Researcher: A glycine at the end of a target helix lies against two of the antibody's phenylalanines. The target is acyl carrier protein from Nitrosomonas marina: MSANKVVKGILSEKLGVDRRSIRMESRIGDDLGADSLKYLEIIIALESGLDIRIEDADAEKVVTVRDLLDVVRNEVDLKRQAKAA

The starting antibody Fv, with each chain numbered sequentially, is: VH: QVQLVQSGAEVKKPGSSVKVSCKASGGSFSDYRIGWVRQAPGQGLEWVGSVFPEFGVPNYARKFQGRVTITADKSSNIAYMELTSLRFEDTAVYYCARVVFGLSLSEPISRYIYVDVWGQGTTVTVSS VL: QSALTQPPSASGSPGQSVTISCTGTYNDARRLNAVSWYQQHAGKVPKLMIFEDSKRPSGVPDRFSGSKSGNTASLTVSGLQAEDEADYYCSSRAGGPTDLVFGGGTKLTVL

Computed backbone of the complex, before any changes:
Amino acid sequence: MSANKVVKGILSEKLGVDRRSIRMESRIGDDLGADSLKYLEIIIALESGLDIRIEDADAEKVVTVRDLLDVVRNEVDLKRQAKAA
Amino acid sequence: QVQLVQSGAEVKKPGSSVKVSCKASGGSFSDYRIGWVRQAPGQGLEWVGSVFPEFGVPNYARKFQGRVTITADKSSNIAYMELTSLRFEDTAVYYCARVVFGLSLSEPISRYIYVDVWGQGTTVTVSS
Amino acid sequence: QSALTQPPSASGSPGQSVTISCTGTYNDARRLNAVSWYQQHAGKVPKLMIFEDSKRPSGVPDRFSGSKSGNTASLTVSGLQAEDEADYYCSSRAGGPTDLVFGGGTKLTVL
Repeated sequence: MSANKVVKGILSEKLGVDRRSIRMESRIGDDLGADSLKYLEIIIALESGLDIRIEDADAEKVVTVRDLLDVVRNEVDLKRQAKAA
Repeated sequence: QVQLVQSGAEVKKPGSSVKVSCKASGGSFSDYRIGWVRQAPGQGLEWVGSVFPEFGVPNYARKFQGRVTITADKSSNIAYMELTSLRFEDTAVYYCARVVFGLSLSEPISRYIYVDVWGQGTTVTVSS
Repeated sequence: QSALTQPPSASGSPGQSVTISCTGTYNDARRLNAVSWYQQHAGKVPKLMIFEDSKRPSGVPDRFSGSKSGNTASLTVSGLQAEDEADYYCSSRAGGPTDLVFGGGTKLTVL
């Protein structure tokens, strides 16, 4: 399952929004309605589902769906590199 | 109430493989990782790994990397652990476990992960 | 070679209180992640006694209490009863986000 599908799926489930309305430029707070607690729930769902660590500093910089997807892809890539070592 | 029911005891020779199943009844695997914990005779609890059934993403403890495969079929609510190249030291009871994760709001705020439901255990004996 | 250190044994007489420690080292924030505790009677499956440091599942008596300060978690069993004789394990998240680690276990003897 691609990172794009996973991220959109979790956003849709946790925020109660239609997956088809989620765009890369959508703001997770302003456009999709996440408050701070709900955003942390999304981060934890991604970490546990994908077995990745998202550092607080990286999570704090996320504004859009594209930002979140970029963080997730980077962590998946780092996990793949660490496993190969 | 959720129950985890495991497959029966196995007796295996060194170098062979074992596959243990774990079926959830009275509930679903959704939103949980399904983990495996083993306990050799007279020893403590040891984490083997887990899978997130919705995404099929596994985690394996370093000790087992390369010898273990953990999978799940979310439609049937069955998870599997396969351990290969069995050694005498793999003799243990293998527990499946429903793993809960989330955010603790206690000060300081922290992430938690724990087992809330245990299977009955499957004894795997490696004997020549 | 657990990241969580427990004493190998503890003991007390009926009616007394016993505290079992669980000390960890992690590379983040210098704080122990949220801790859970499991009771295991001989030949039985483990049972969750405490989660999120201090919460009790339904059906666990309130004489079992958990706390955490700094890098040490504690399980206290008050009003000790013969049935409390068991092995006790602490557990927390390890280095990886879905890795669990268990302490080495503490054998509690009721004298």

What are the outcomes based on?

Modeller: Every structure here is predicted, and every judgment of binding is computed from those structures rather than measured. Each variant is compared with the parent sequence, the best design up to that point.

Researcher: Would heavy p.Phe55Gln be a step backward?

Modeller: Yes, predicted binding worsens sharply. In CDR-H2, Phe55 covers target Met1, Val6, Ile10 and Gly49. With glutamine, no reliable complex emerges, probably because a polar amide suits this greasy patch poorly.

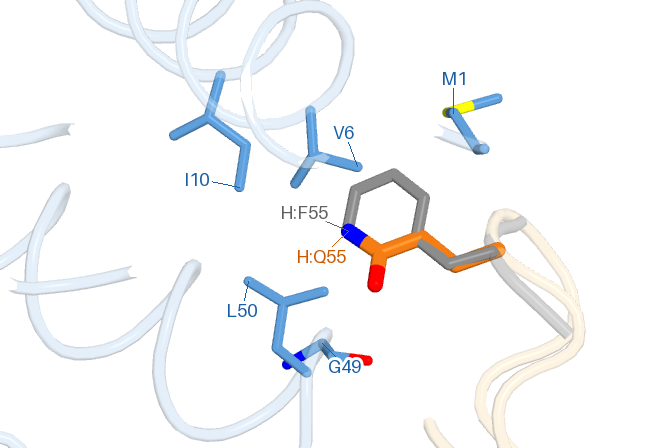
Heavy p.Phe55Gln overlaid on the parent's pose near target Met1, Val6, Ile10 and Gly49, with the old side chain gray, the new one orange and target residues blue. These views use one predicted model apiece and draw its polar contacts as dashes; the text counts only contacts that most of the models share.

Researcher: True or false: heavy p.Phe55Ile would favor binding.

Modeller: False; it is predicted to disfavor binding strongly. Isoleucine is hydrophobic, yet the antibody's placement again becomes uncertain. The patch seems to need the ring's reach and flat face as well.

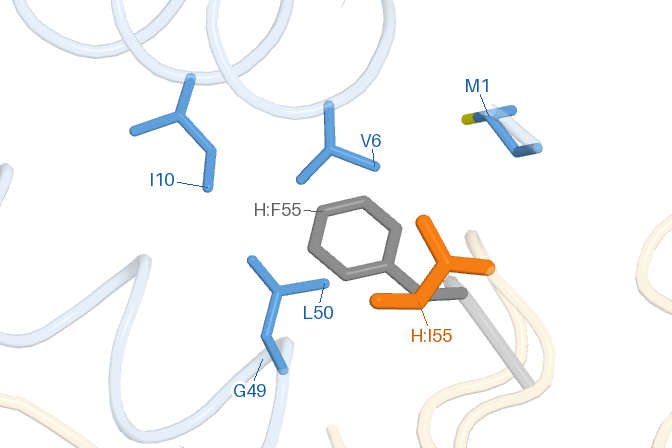
Heavy p.Phe55Ile with target Met1, Val6, Ile10 and Gly49.

Researcher: Heavy p.Arg33Thr would impair recognition of the target. True?

Modeller: True, modelled recognition is badly impaired. Arg33 in CDR-H1 hydrogen-bonds to the backbone of target Ser48. Threonine is probably too short to do that, and the variant finds no dependable binding position.

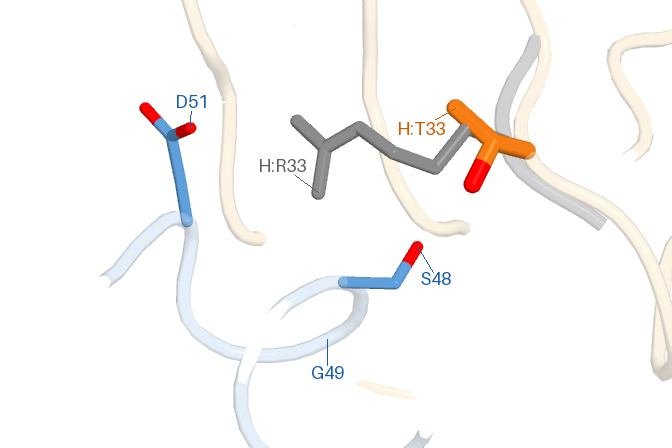
Heavy p.Arg33Thr overlaid on the parent's pose near target Ser48, Gly49 and Asp51.

Researcher: Would light p.Thr98Pro set the binder back?

Modeller: Yes, a long way in the prediction. Thr98 in CDR-L3 rests against target Ser48 and Asp51, and hydrogen-bonds to Asp51 through both side chain and backbone. Proline has neither a hydroxyl nor a backbone NH, which may explain why the complex no longer settles.

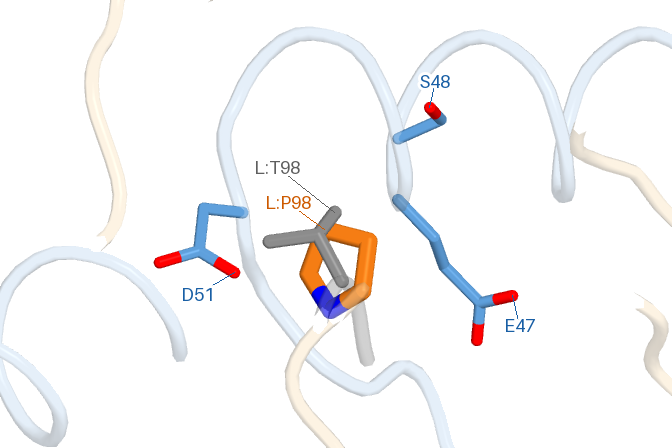
Light p.Thr98Pro overlaid on the parent's pose near target Glu47, Ser48 and Asp51.

Researcher: True or false: light p.Arg31Lys would favor binding.

Modeller: True, with a large predicted gain, so this becomes the parent sequence. Neither residue makes lasting contact with the target from this CDR-L1 position, and both are positively charged. The contacts don't explain the gain.

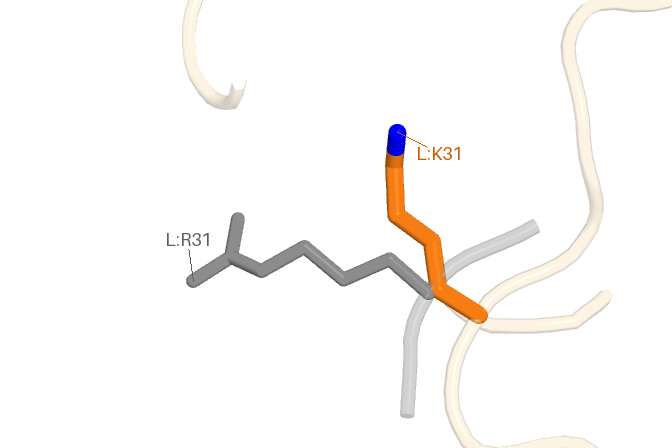
Light p.Arg31Lys, with no target residue close enough to draw.

Researcher: Light p.Ala34Phe would impair recognition. True?

Modeller: True, predicted recognition suffers. This CDR-L1 position has no steady contact with the target before or after, but the antibody binds in a different pose. The bulky ring may disturb neighboring loops.

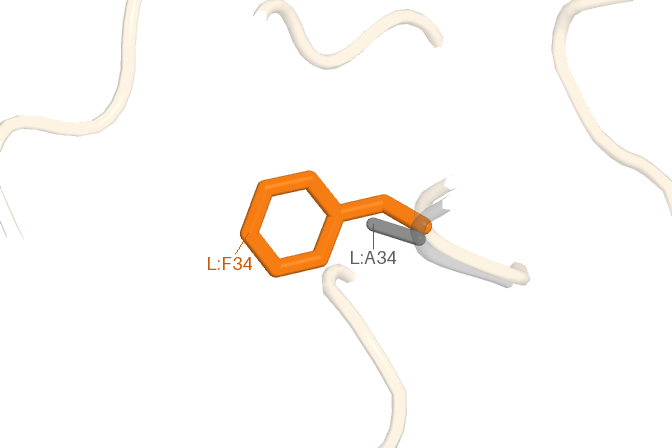
Light p.Ala34Phe, with the parent overlaid on the new pose and no target residue nearby.

Researcher: Would heavy p.Gly102Arg be a step backward?

Modeller: Yes, computed binding falls steeply. Gly102 in CDR-H3 only grazes target Ile44, and with arginine no trustworthy arrangement appears. A long, charged side chain may be hard to accommodate beside that hydrophobic residue.

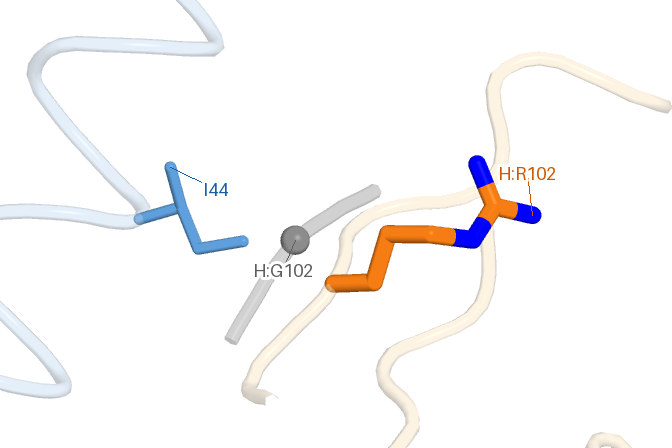
Heavy p.Gly102Arg with target Ile44.

Researcher: True or false: heavy p.Pro58Leu would favor binding.

Modeller: False; expected binding is far weaker. Pro58 just brushes target Asp51, yet leucine leaves the docking unresolved. Proline's rigidity may shape CDR-H2, supporting the contacts of heavy Phe55 and Val57.

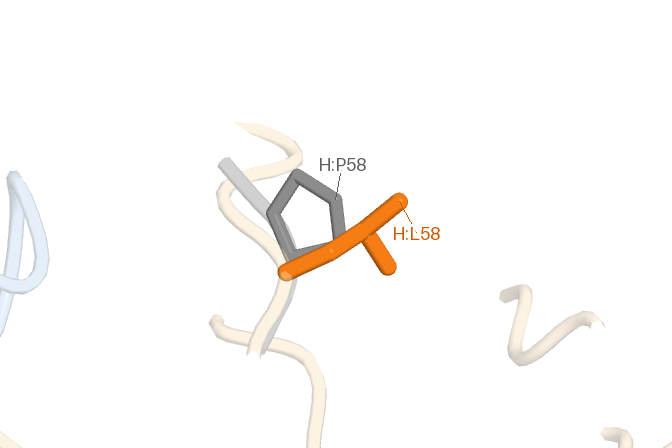
Heavy p.Pro58Leu, with no target residue close enough to draw.

Researcher: Heavy p.Asp31Phe would impair recognition. True?

Modeller: Not true; predicted recognition improves, and the mutation joins the parent sequence. Asp31 in CDR-H1 puts a negative charge near target Glu13. Phenylalanine instead lies against target Ile10 and Glu13, so it probably both relieves repulsion and buries more surface.

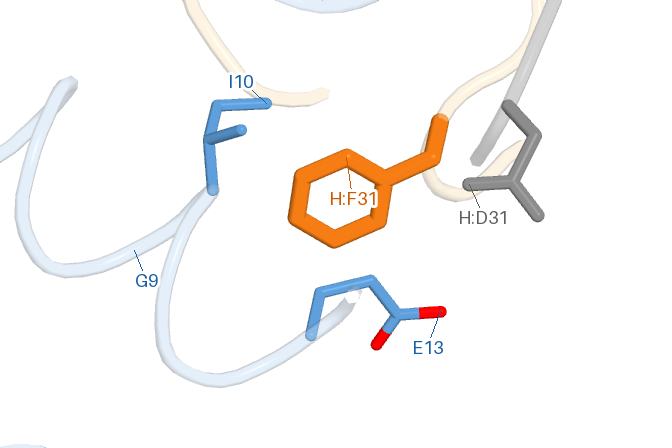
Heavy p.Asp31Phe with target Gly9, Ile10 and Glu13.

Researcher: On this updated parent, would heavy p.Phe55Gln be a step backward?

Modeller: Yes, modelled binding again worsens greatly. Without the ring over target Met1, Val6, Ile10 and Gly49, the complex is poorly defined. Heavy Phe31 also reaches Ile10, but apparently cannot compensate.

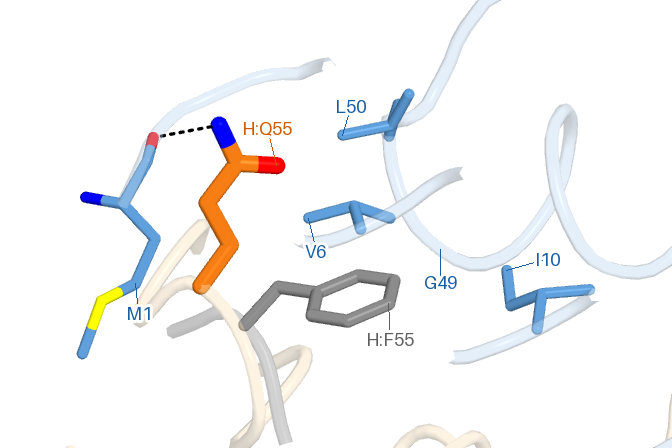
Heavy p.Phe55Gln in the updated parent, with target Met1, Val6, Ile10 and Gly49.

Researcher: True or false: heavy p.Leu103Phe would favor binding.

Modeller: True, predicted binding improves, and this variant becomes the parent. Leu103 in CDR-H3 meets target Leu40 and Ile44. Phenylalanine keeps those contacts and extends to Leu37 and Glu41. Heavy Ile109 also comes to rest against target Leu40 and Asp56, with a backbone hydrogen bond to Asp56. The larger side chain seems to seat the loop more fully on this helix.

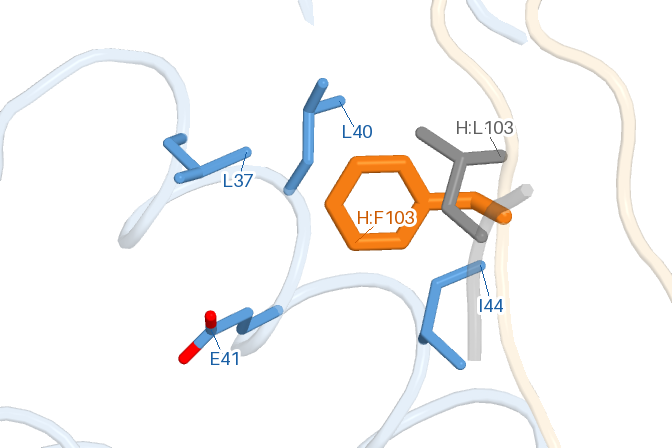
Heavy p.Leu103Phe with target Leu37, Leu40, Glu41 and Ile44.

Researcher: Heavy p.Phe31Asp, restoring the original residue, would impair recognition. True?

Modeller: True, and the predicted loss is large. Contact with target Ile10 gives way to the old charge conflict with Glu13. Heavy Ile109 loses its hold on target Asp56, and heavy Arg33 loses a hydrogen bond to the backbone of target Gly49. Heavy Asn59 gains one to target Asp51, but that appears insufficient. The parent keeps Phe31.

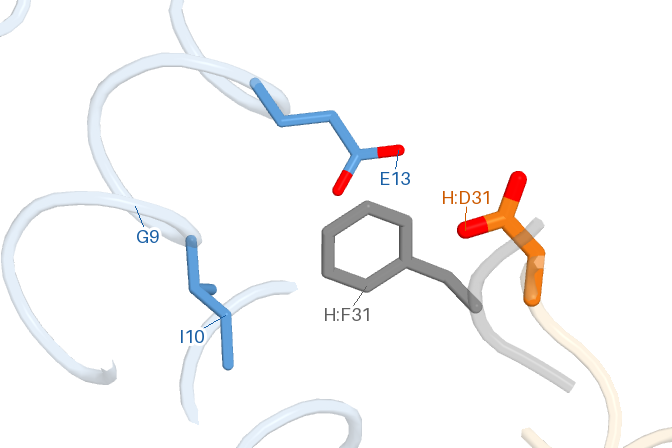
Heavy p.Phe31Asp with target Gly9, Ile10 and Glu13.

Researcher: Would light p.Thr98Asp set the binder back?

Modeller: Yes, predicted binding drops sharply, with no credible complex. Aspartate would replace the hydroxyl that bonds to target Asp51 with a repelling charge. Proline lacks that hydroxyl too, so both results suggest a need for a hydrogen-bond donor.

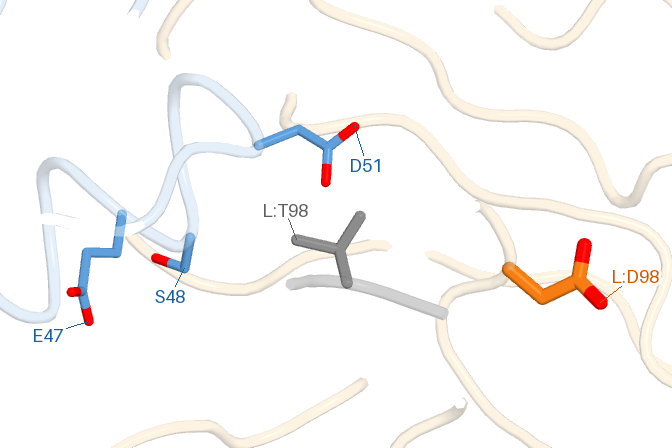
Light p.Thr98Asp overlaid on the parent's pose near target Glu47, Ser48 and Asp51.

Researcher: True or false: heavy p.Val99Gln would favor binding.

Modeller: True, computed binding improves, and the parent takes on this mutation. Neither side chain, at the base of CDR-H3, steadily touches the target. Heavy Arg33 even loses its hydrogen bond to the backbone of target Gly49, so the contacts leave the benefit unexplained.

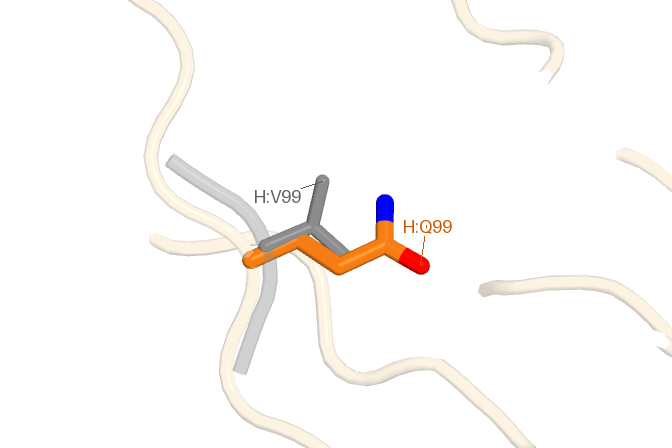
Heavy p.Val99Gln, with no target residue close enough to draw.

Researcher: Heavy p.Gly102Val would impair recognition. True?

Modeller: Not true; predicted recognition stays about steady, and the parent keeps glycine. Valine, like glycine, only skims target Ile44. Glycine is therefore not essential here, which suggests that arginine's trouble lies in its length or charge.

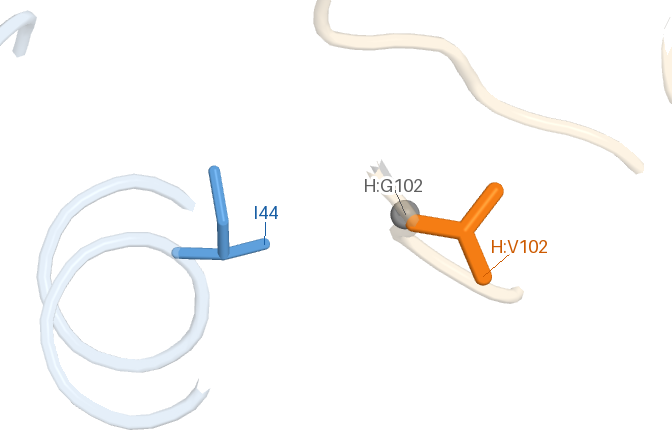
Heavy p.Gly102Val with target Ile44.

Researcher: Which design comes out best?

Modeller: The one combining light p.Arg31Lys with heavy p.Asp31Phe, p.Leu103Phe and p.Val99Gln. It is predicted to bind far better than the start, with a confidently modelled interface. Its sequence is: VH: QVQLVQSGAEVKKPGSSVKVSCKASGGSFSFYRIGWVRQAPGQGLEWVGSVFPEFGVPNYARKFQGRVTITADKSSNIAYMELTSLRFEDTAVYYCARQVFGFSLSEPISRYIYVDVWGQGTTVTVSS VL: QSALTQPPSASGSPGQSVTISCTGTYNDARKLNAVSWYQQHAGKVPKLMIFEDSKRPSGVPDRFSGSKSGNTASLTVSGLQAEDEADYYCSSRAGGPTDLVFGGGTKLTVL

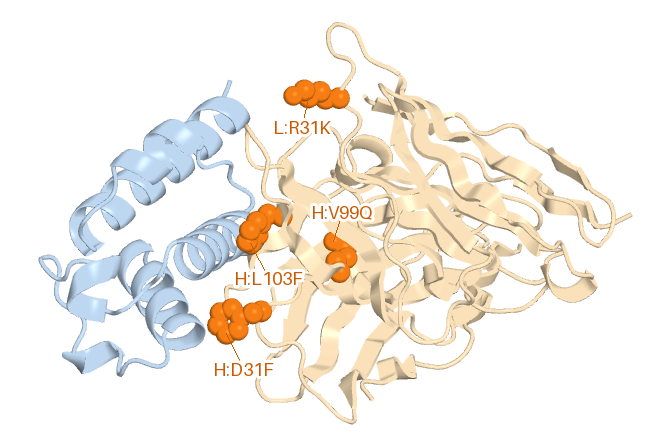
The final complex, with the target pale blue, the binder pale orange and side chains that differ from the start as orange spheres.

Researcher: What does this target want from a binder?

Modeller: The predictions favor aromatic rings on two largely hydrophobic surfaces. Heavy Phe55 and Phe31 cover the one around target Val6, Ile10 and Gly49, while heavy Phe103 covers target Leu37, Leu40 and Ile44.

Polar contacts complete the interface. The models favor a long hydrogen-bond donor at heavy 33 for the backbone of target Ser48, and threonine at light 98 for target Asp51. Heavy Arg111 forms salt bridges with target Glu47 and Asp56, though no variant tests it. Away from the main contacts, they favor heavy Pro58 and Gln99, and light Lys31 and Ala34.

They disfavor acidic side chains facing target Glu13 or Asp51, smaller or polar replacements for heavy Phe55, proline at light 98, leucine at heavy 58, a bulky ring at light 34, and arginine beside target Ile44 at heavy 102.